# Side-chain chemistry at a nanobody interface with a helix-turn-helix protein

The surface of a small helical protein poses an awkward chemical problem. Charged side chains are costly to strip of water, short aliphatic ones offer little area to bury, and much of the backbone is already hydrogen-bonded within helices. The target here was such a protein, a helix-turn-helix domain-containing protein from Actinomycetes, and the binder was a 122-residue nanobody.

Target sequence: MPADDHRVITRLEALLDERGMTLAALADATGVTVVNLSVLKNNRAKAIRFSTLTAICDALACEPGDVLVLG

Starting nanobody: QVQLQESGGGSVQAGGSLTLSCAASGYTYSIRLSGWFRQAPGKENEGVAAITVRAGVTTYADSVKGRFTISRDNAKDTVYLRMNSLKPEDTAIYYCASATKGPLSPDSLDYWGQGTQVTVSS

Every structure was a model, and every effect on binding came from a calculation on the interface, not from an experiment. In each round a script mutated the incumbent, the best design so far. Mutations always refer to the nanobody, which is numbered sequentially instead of by an antibody scheme.

## The three binding loops

Round 1 introduced R32→L/G102→M in CDR1 and CDR3. The starting design could not be placed reliably on the target, so the old residues had no assignable partners. The pair was predicted to diminish binding, and the variant's position remained uncertain.

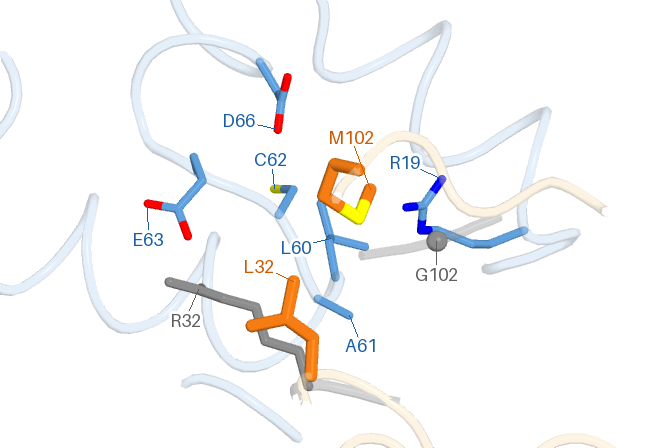
R32→L/G102→M near target R19, A61 and E63, with the old binder laid onto the new pose; close-ups show old side chains in gray, new ones in orange and target residues in blue. Throughout, dashed lines are the polar contacts of just the one model drawn; the text follows the consensus of the predictions, so the two can differ.

Round 2 applied T52→A/R54→K/A55→E/P103→N to CDR2 and CDR3, again at residues without known contacts. Predicted binding diminished, with no dependable model to explain why.

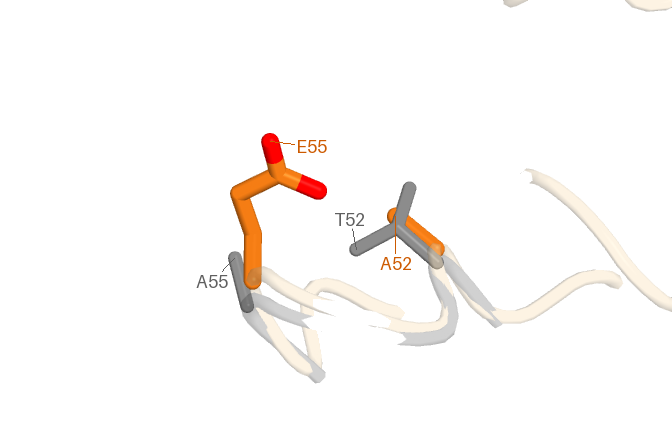
T52→A and A55→E, with the old binder laid onto the new pose and no target residue close enough to draw.

Round 3 tried R54→K/V57→T/T59→V/G102→D on the same unplaced design. This set too was predicted to diminish binding. Its orientation was unresolved, and the starting sequence remained the incumbent.

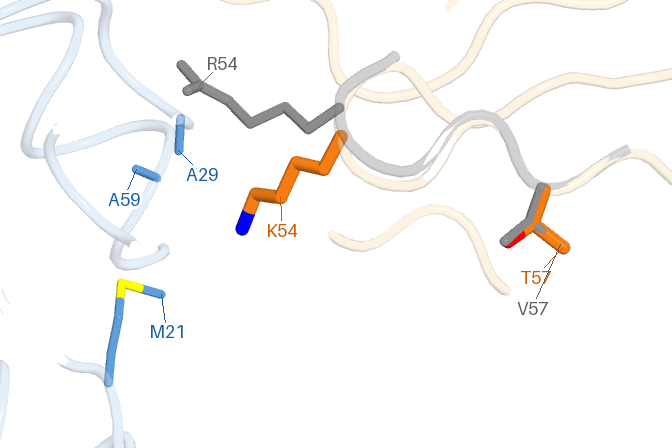
R54→K and V57→T near target M21, A29 and A59, with the old binder laid onto the new pose.

In round 4, T100→R/G102→W enlarged two CDR3 residues whose contacts were still undefined. The pair was predicted to boost binding and became the incumbent. A credible complex emerged, in which W102 lay against target E18 and R19 and formed a backbone-to-backbone hydrogen bond with target A61. R100 had no consistent partner. An indole can cover the aliphatic stems of charged residues, which may have anchored the loop, although the two mutations were not separated.

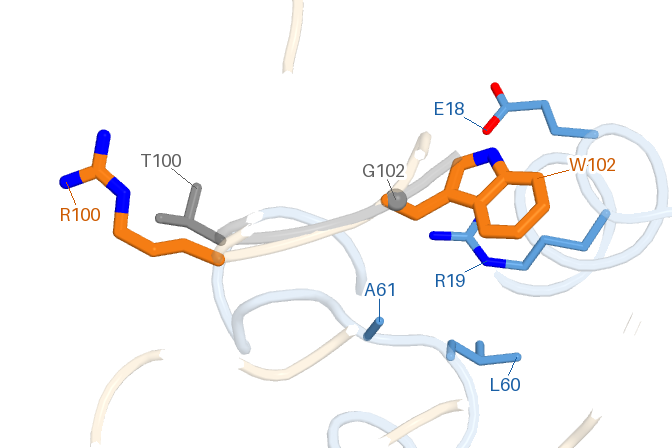
T100→R/G102→W with target E18, R19, L60 and A61.

## CDR2 and its neighbours at the helix ends

Round 5 made V57→W, replacing a valine that touched target M21 and A59. The calculation predicted a boost in binding, and the tryptophan was kept. It retained M21 and reached target R19, while binder T52 picked up A59. The broad ring probably suited the surface formed by the methionine and the arginine stem.

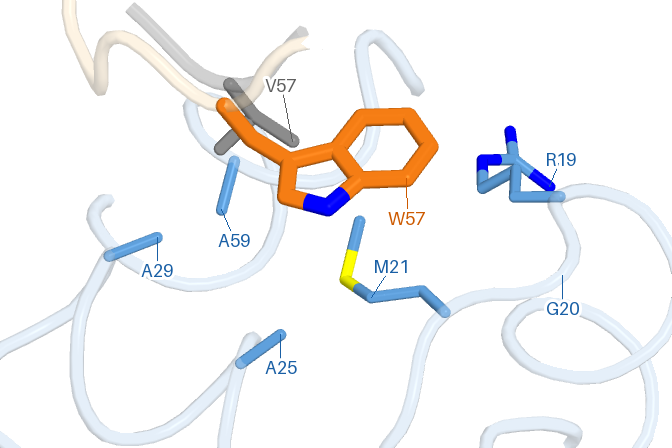
V57→W with target R19, G20, M21 and A59.

Round 6 combined T52→Q/W102→R. The threonine had rested on target A59, and the tryptophan had covered R19 while bonding to the A61 backbone. Predicted binding diminished sharply, and the complex lost its defined geometry. A positive charge near target R19 or a longer side chain at 52 could have been responsible.

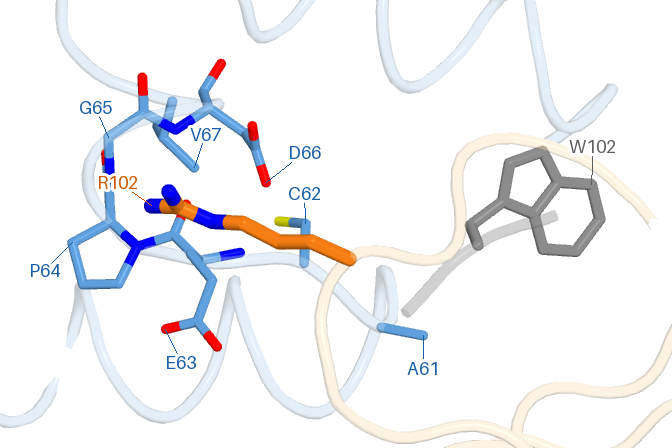
W102→R near target A61, E63 and D66, with the variant laid onto the earlier design's pose.

Round 7 turned to CDR1 with R32→Y/L33→A. Both old residues touched target A61, and R32 also formed a salt bridge with target E63. The change was predicted to diminish binding greatly, and no reliable placement survived. Removing a complementary charge and a nonpolar contact together was a plausible cause.

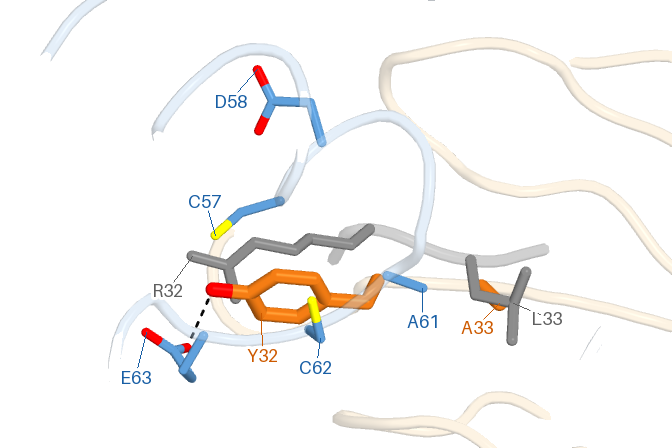
R32→Y/L33→A with target D58, A61, C62 and E63.

Round 8 tested T52→H alone, at the contact with target A59. A large drop in predicted binding followed. Histidine kept that contact and hydrogen-bonded to the target D58 backbone. Binder R32 gained a salt bridge to D58 and a bond to the C62 backbone, and W57 bonded to the A59 backbone. However, binder R54 lost D58, and A55 lost both D58 and A59. The ring may have disturbed the close fit of CDR2 at a cost the added polar contacts could not repay.

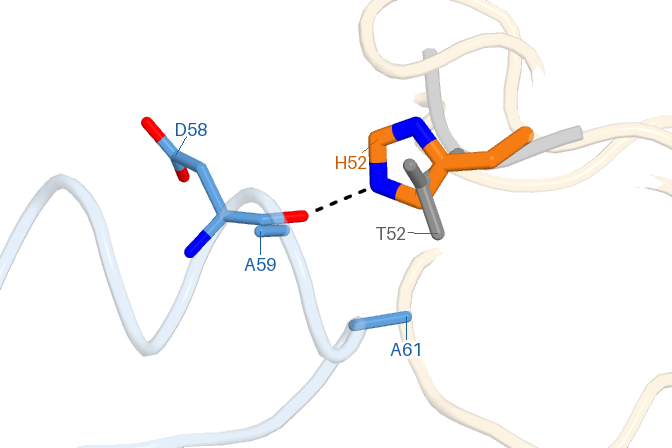
T52→H with target D58, A59 and A61.

## The target loop from A61 to E63

Round 9 made K101→N, giving up a lysine that paired with target D66. This was predicted to boost binding and was carried forward. N101 settled against target A61, C62 and E63, hydrogen-bonding to the C62 backbone and to E63. New salt bridges joined binder R100 to E63 and R32 to D58, although A55 lost its D58 contact. The short amide apparently fitted this loop better than a long cation reaching beyond it.

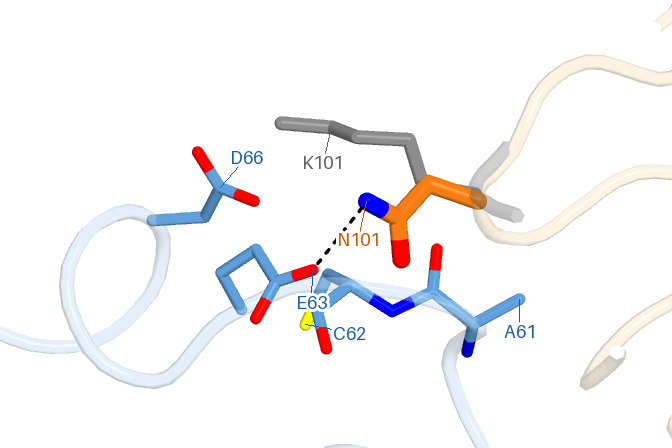
K101→N with target A61, C62, E63 and D66.

Round 10 introduced R32→K/S34→A. The arginine had bridged to target D58 and E63 and touched A61, whereas the serine had no regular partner. Binding was again predicted to be boosted, giving a new incumbent. K32 kept E63 and A61 and added C62, but lacked the D58 bridge; A34 made no persistent contact. Lysine may have fitted the loop more neatly, or alanine may have helped from within the nanobody.

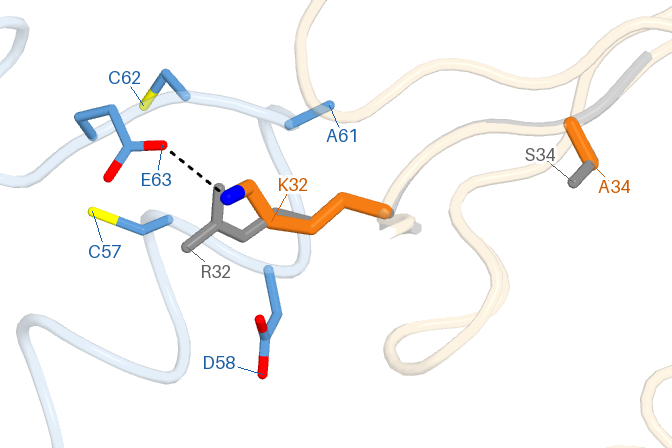
R32→K/S34→A with target D58, A61, C62 and E63.

## The CDR loops at the centre and rim of the interface

Round 11 made L104→F/D107→P at two CDR3 positions without stable target contacts. Predicted binding was essentially unchanged, and the incumbent stayed. Neither new residue engaged the target, and binder W102 lost its packing against A61 at no evident cost.

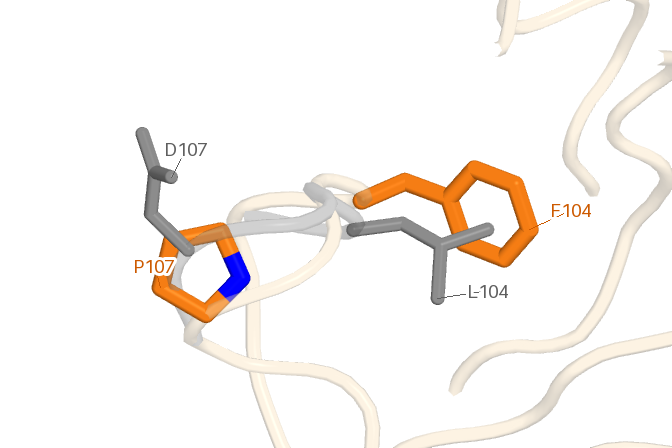
L104→F/D107→P, with no target residue close enough to draw.

Round 12 restored four starting residues through K32→R/W57→V/N101→K/W102→G. The outgoing K32 and N101 had held target A61, C62 and E63, while W57 covered R19 and M21, and W102 covered R19 and A61. The reversion was predicted to diminish binding severely. R32 preserved the lysine's contacts and bonded to the C62 backbone, but V57 returned to M21 and A59, K101 returned to D66, and T52 lost A59. G102 still bonded to A61 through its backbone, and both it and binder P103 reached R19. These contacts seemed a poor substitute for two indoles and the asparagine.

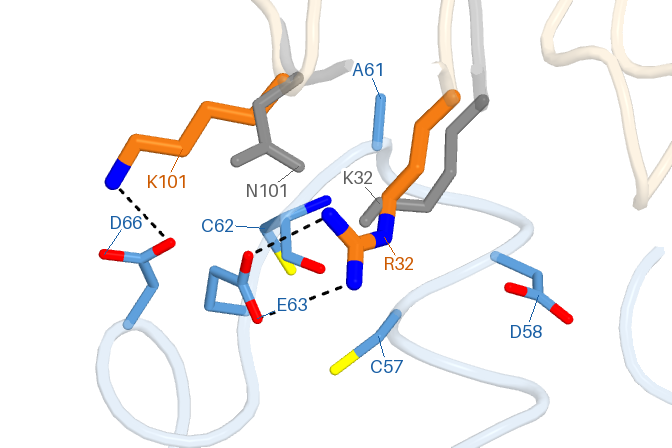
K32→R and N101→K with target A61, C62, E63 and D66.

Round 13 applied T52→S/R54→F to residues that touched target A59 and D58, respectively. Predicted binding was greatly diminished. S52 bonded to the D58 backbone instead of resting on A59, and F54 still touched D58. Binder W57 gained a bond to the A59 backbone, while K32 lost C62. Either the missing threonine methyl or an uncharged ring beside the aspartate might explain the loss.

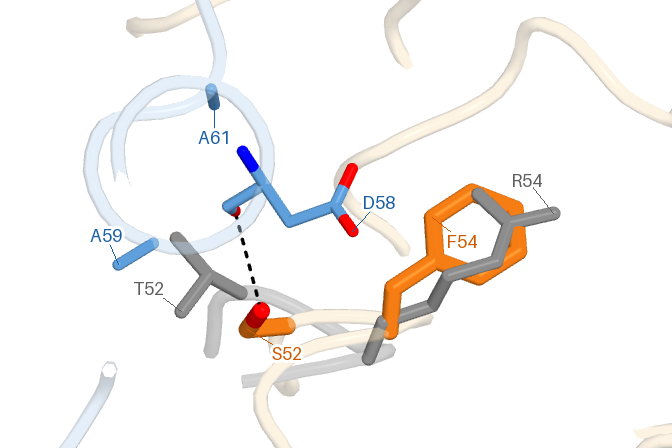
T52→S/R54→F with target D58, A59 and A61.

Round 14 changed V53→T/L104→F/S105→L/L109→M, none of which had a lasting target contact. The set was predicted to boost binding and became the incumbent. The new residues also stayed off the target, but binder T52 gained a hydrogen bond to the A59 backbone, while L33 and W102 lost packing against A61. A change in loop conformation was possible, though the contacts did not settle the cause.

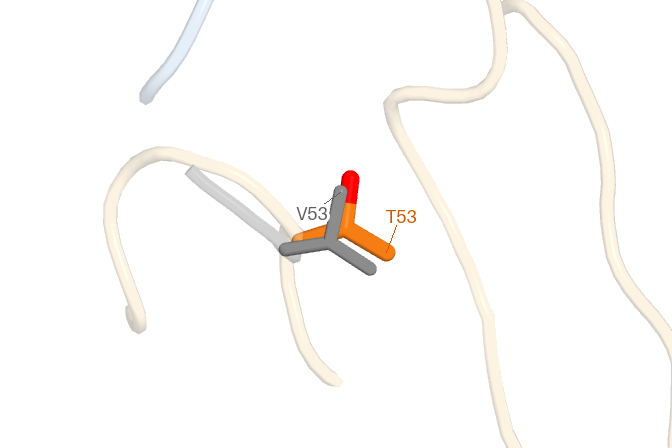
V53→T, with no target residue close enough to draw.

Round 15 tried T52→E/N101→R. The threonine had both touched and hydrogen-bonded to target A59, and the asparagine had engaged A61 through E63. Binding was predicted to diminish steeply, and the model no longer placed the nanobody with confidence. Both positions probably needed compact, neutral residues, and glutamate may also have been repelled by target D58.

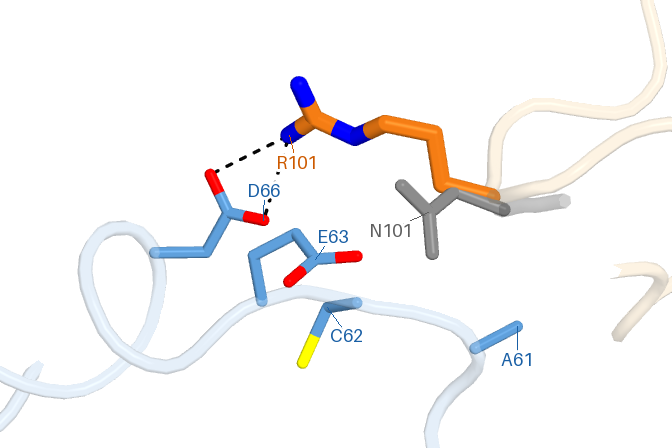
N101→R with target A61, C62, E63 and D66.

Round 16 combined K32→T/L33→W/W57→L/R100→Y. K32 and R100 had both paired with target E63, K32 also touching A61 and C62; L33 grazed A61, and W57 covered R19 and M21. The prediction was for much diminished binding, with no trustworthy complex. Losing both cations at E63 was one likely contributor, though the other two changes could not be discounted.

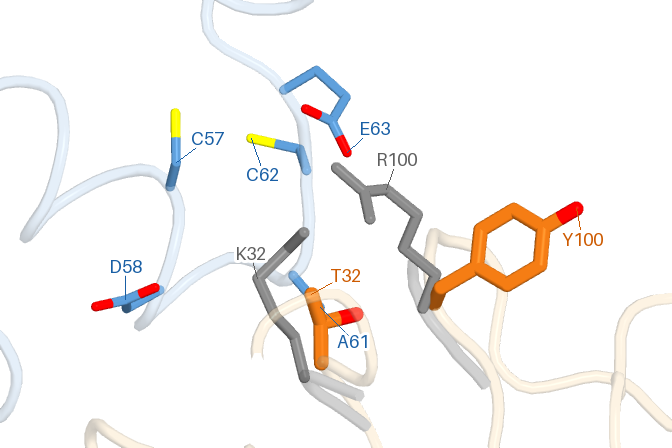
K32→T and R100→Y near target D58, A61 and E63, with the variant laid onto the earlier design's pose.

Round 17 repeated K32→R/W57→V/N101→K/W102→G on the newer incumbent, where these residues still held target R19, M21 and A61 through E63. Predicted binding again fell heavily. R32 kept A61 and E63, V57 touched M21 and A59, K101 paired with D66, and G102 retained only its backbone bond to A61. Binder L33 regained A61, but T52 lost both interactions with A59. The round 14 mutations evidently could not make up for the reversion.

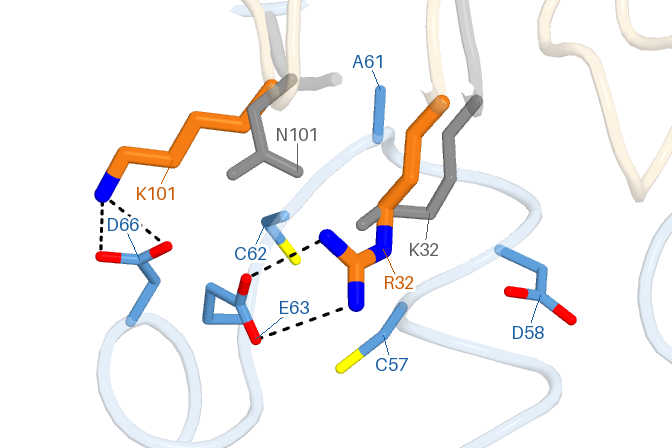
K32→R and N101→K with target D58, A61, E63 and D66.

Round 18 isolated W102→D, replacing the residue that lay against target R19 and bonded to the A61 backbone. It was predicted to diminish binding drastically, leaving the binding mode uncertain. Although aspartate could in principle pair with arginine, this result suggested that R19 served better as a surface for an aromatic ring.

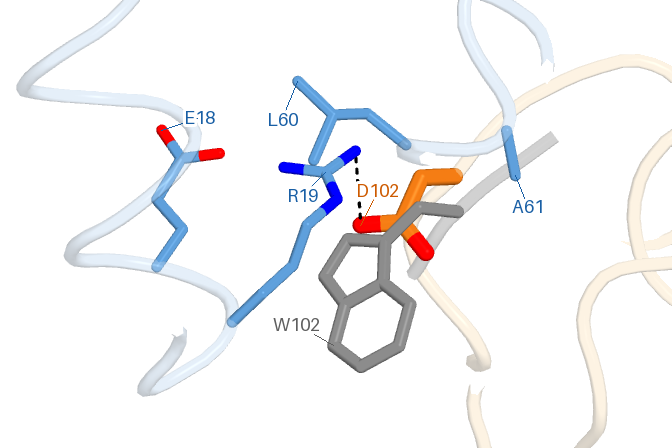
W102→D with target E18, R19, L60 and A61.

## The assembled interface

The best design overall was that of round 14, which accumulated the mutations of rounds 4, 5, 9, 10 and 14. Its interface was modelled with confidence, and its predicted binding far exceeded that of the start.

Final nanobody: QVQLQESGGGSVQAGGSLTLSCAASGYTYSIKLAGWFRQAPGKENEGVAAITTRAGWTTYADSVKGRFTISRDNAKDTVYLRMNSLKPEDTAIYYCASARNWPFLPDSMDYWGQGTQVTVSS

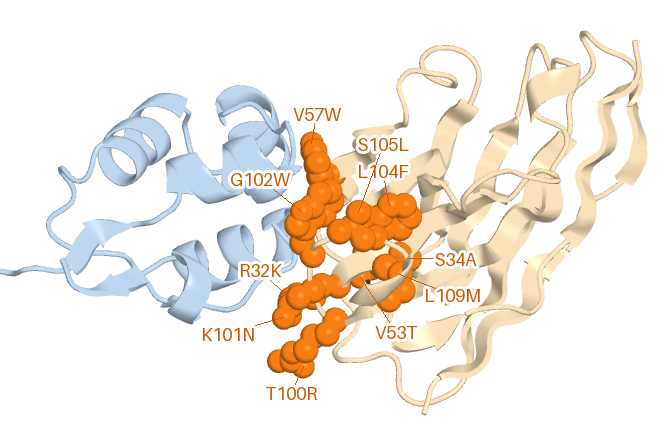
The final complex, with the target in pale blue, the binder in pale orange and side chains that differ from the start as orange spheres.

The predictions favored a binder that covered target R19 and M21 with tryptophans at 57 and 102, with the backbone of 102 bonded to A61. At the target loop from A61 to E63, they favored a short hydrogen-bonding amide at 101, supported by cations at 32 and 100 directed at E63. At target D58 and A59, they favored the close fit of binder T52, R54 and A55. Every variant that replaced the small, branched threonine fared worse, although only histidine was tested alone.

The predictions argued against charged residues at 102, long cations at 101, added bulk at 52 and removal of the positive charges facing E63, with the caveat that many of these changes were tested in combination. Extra hydrogen bonds or salt bridges were no guarantee of better predicted binding when close packing was lost.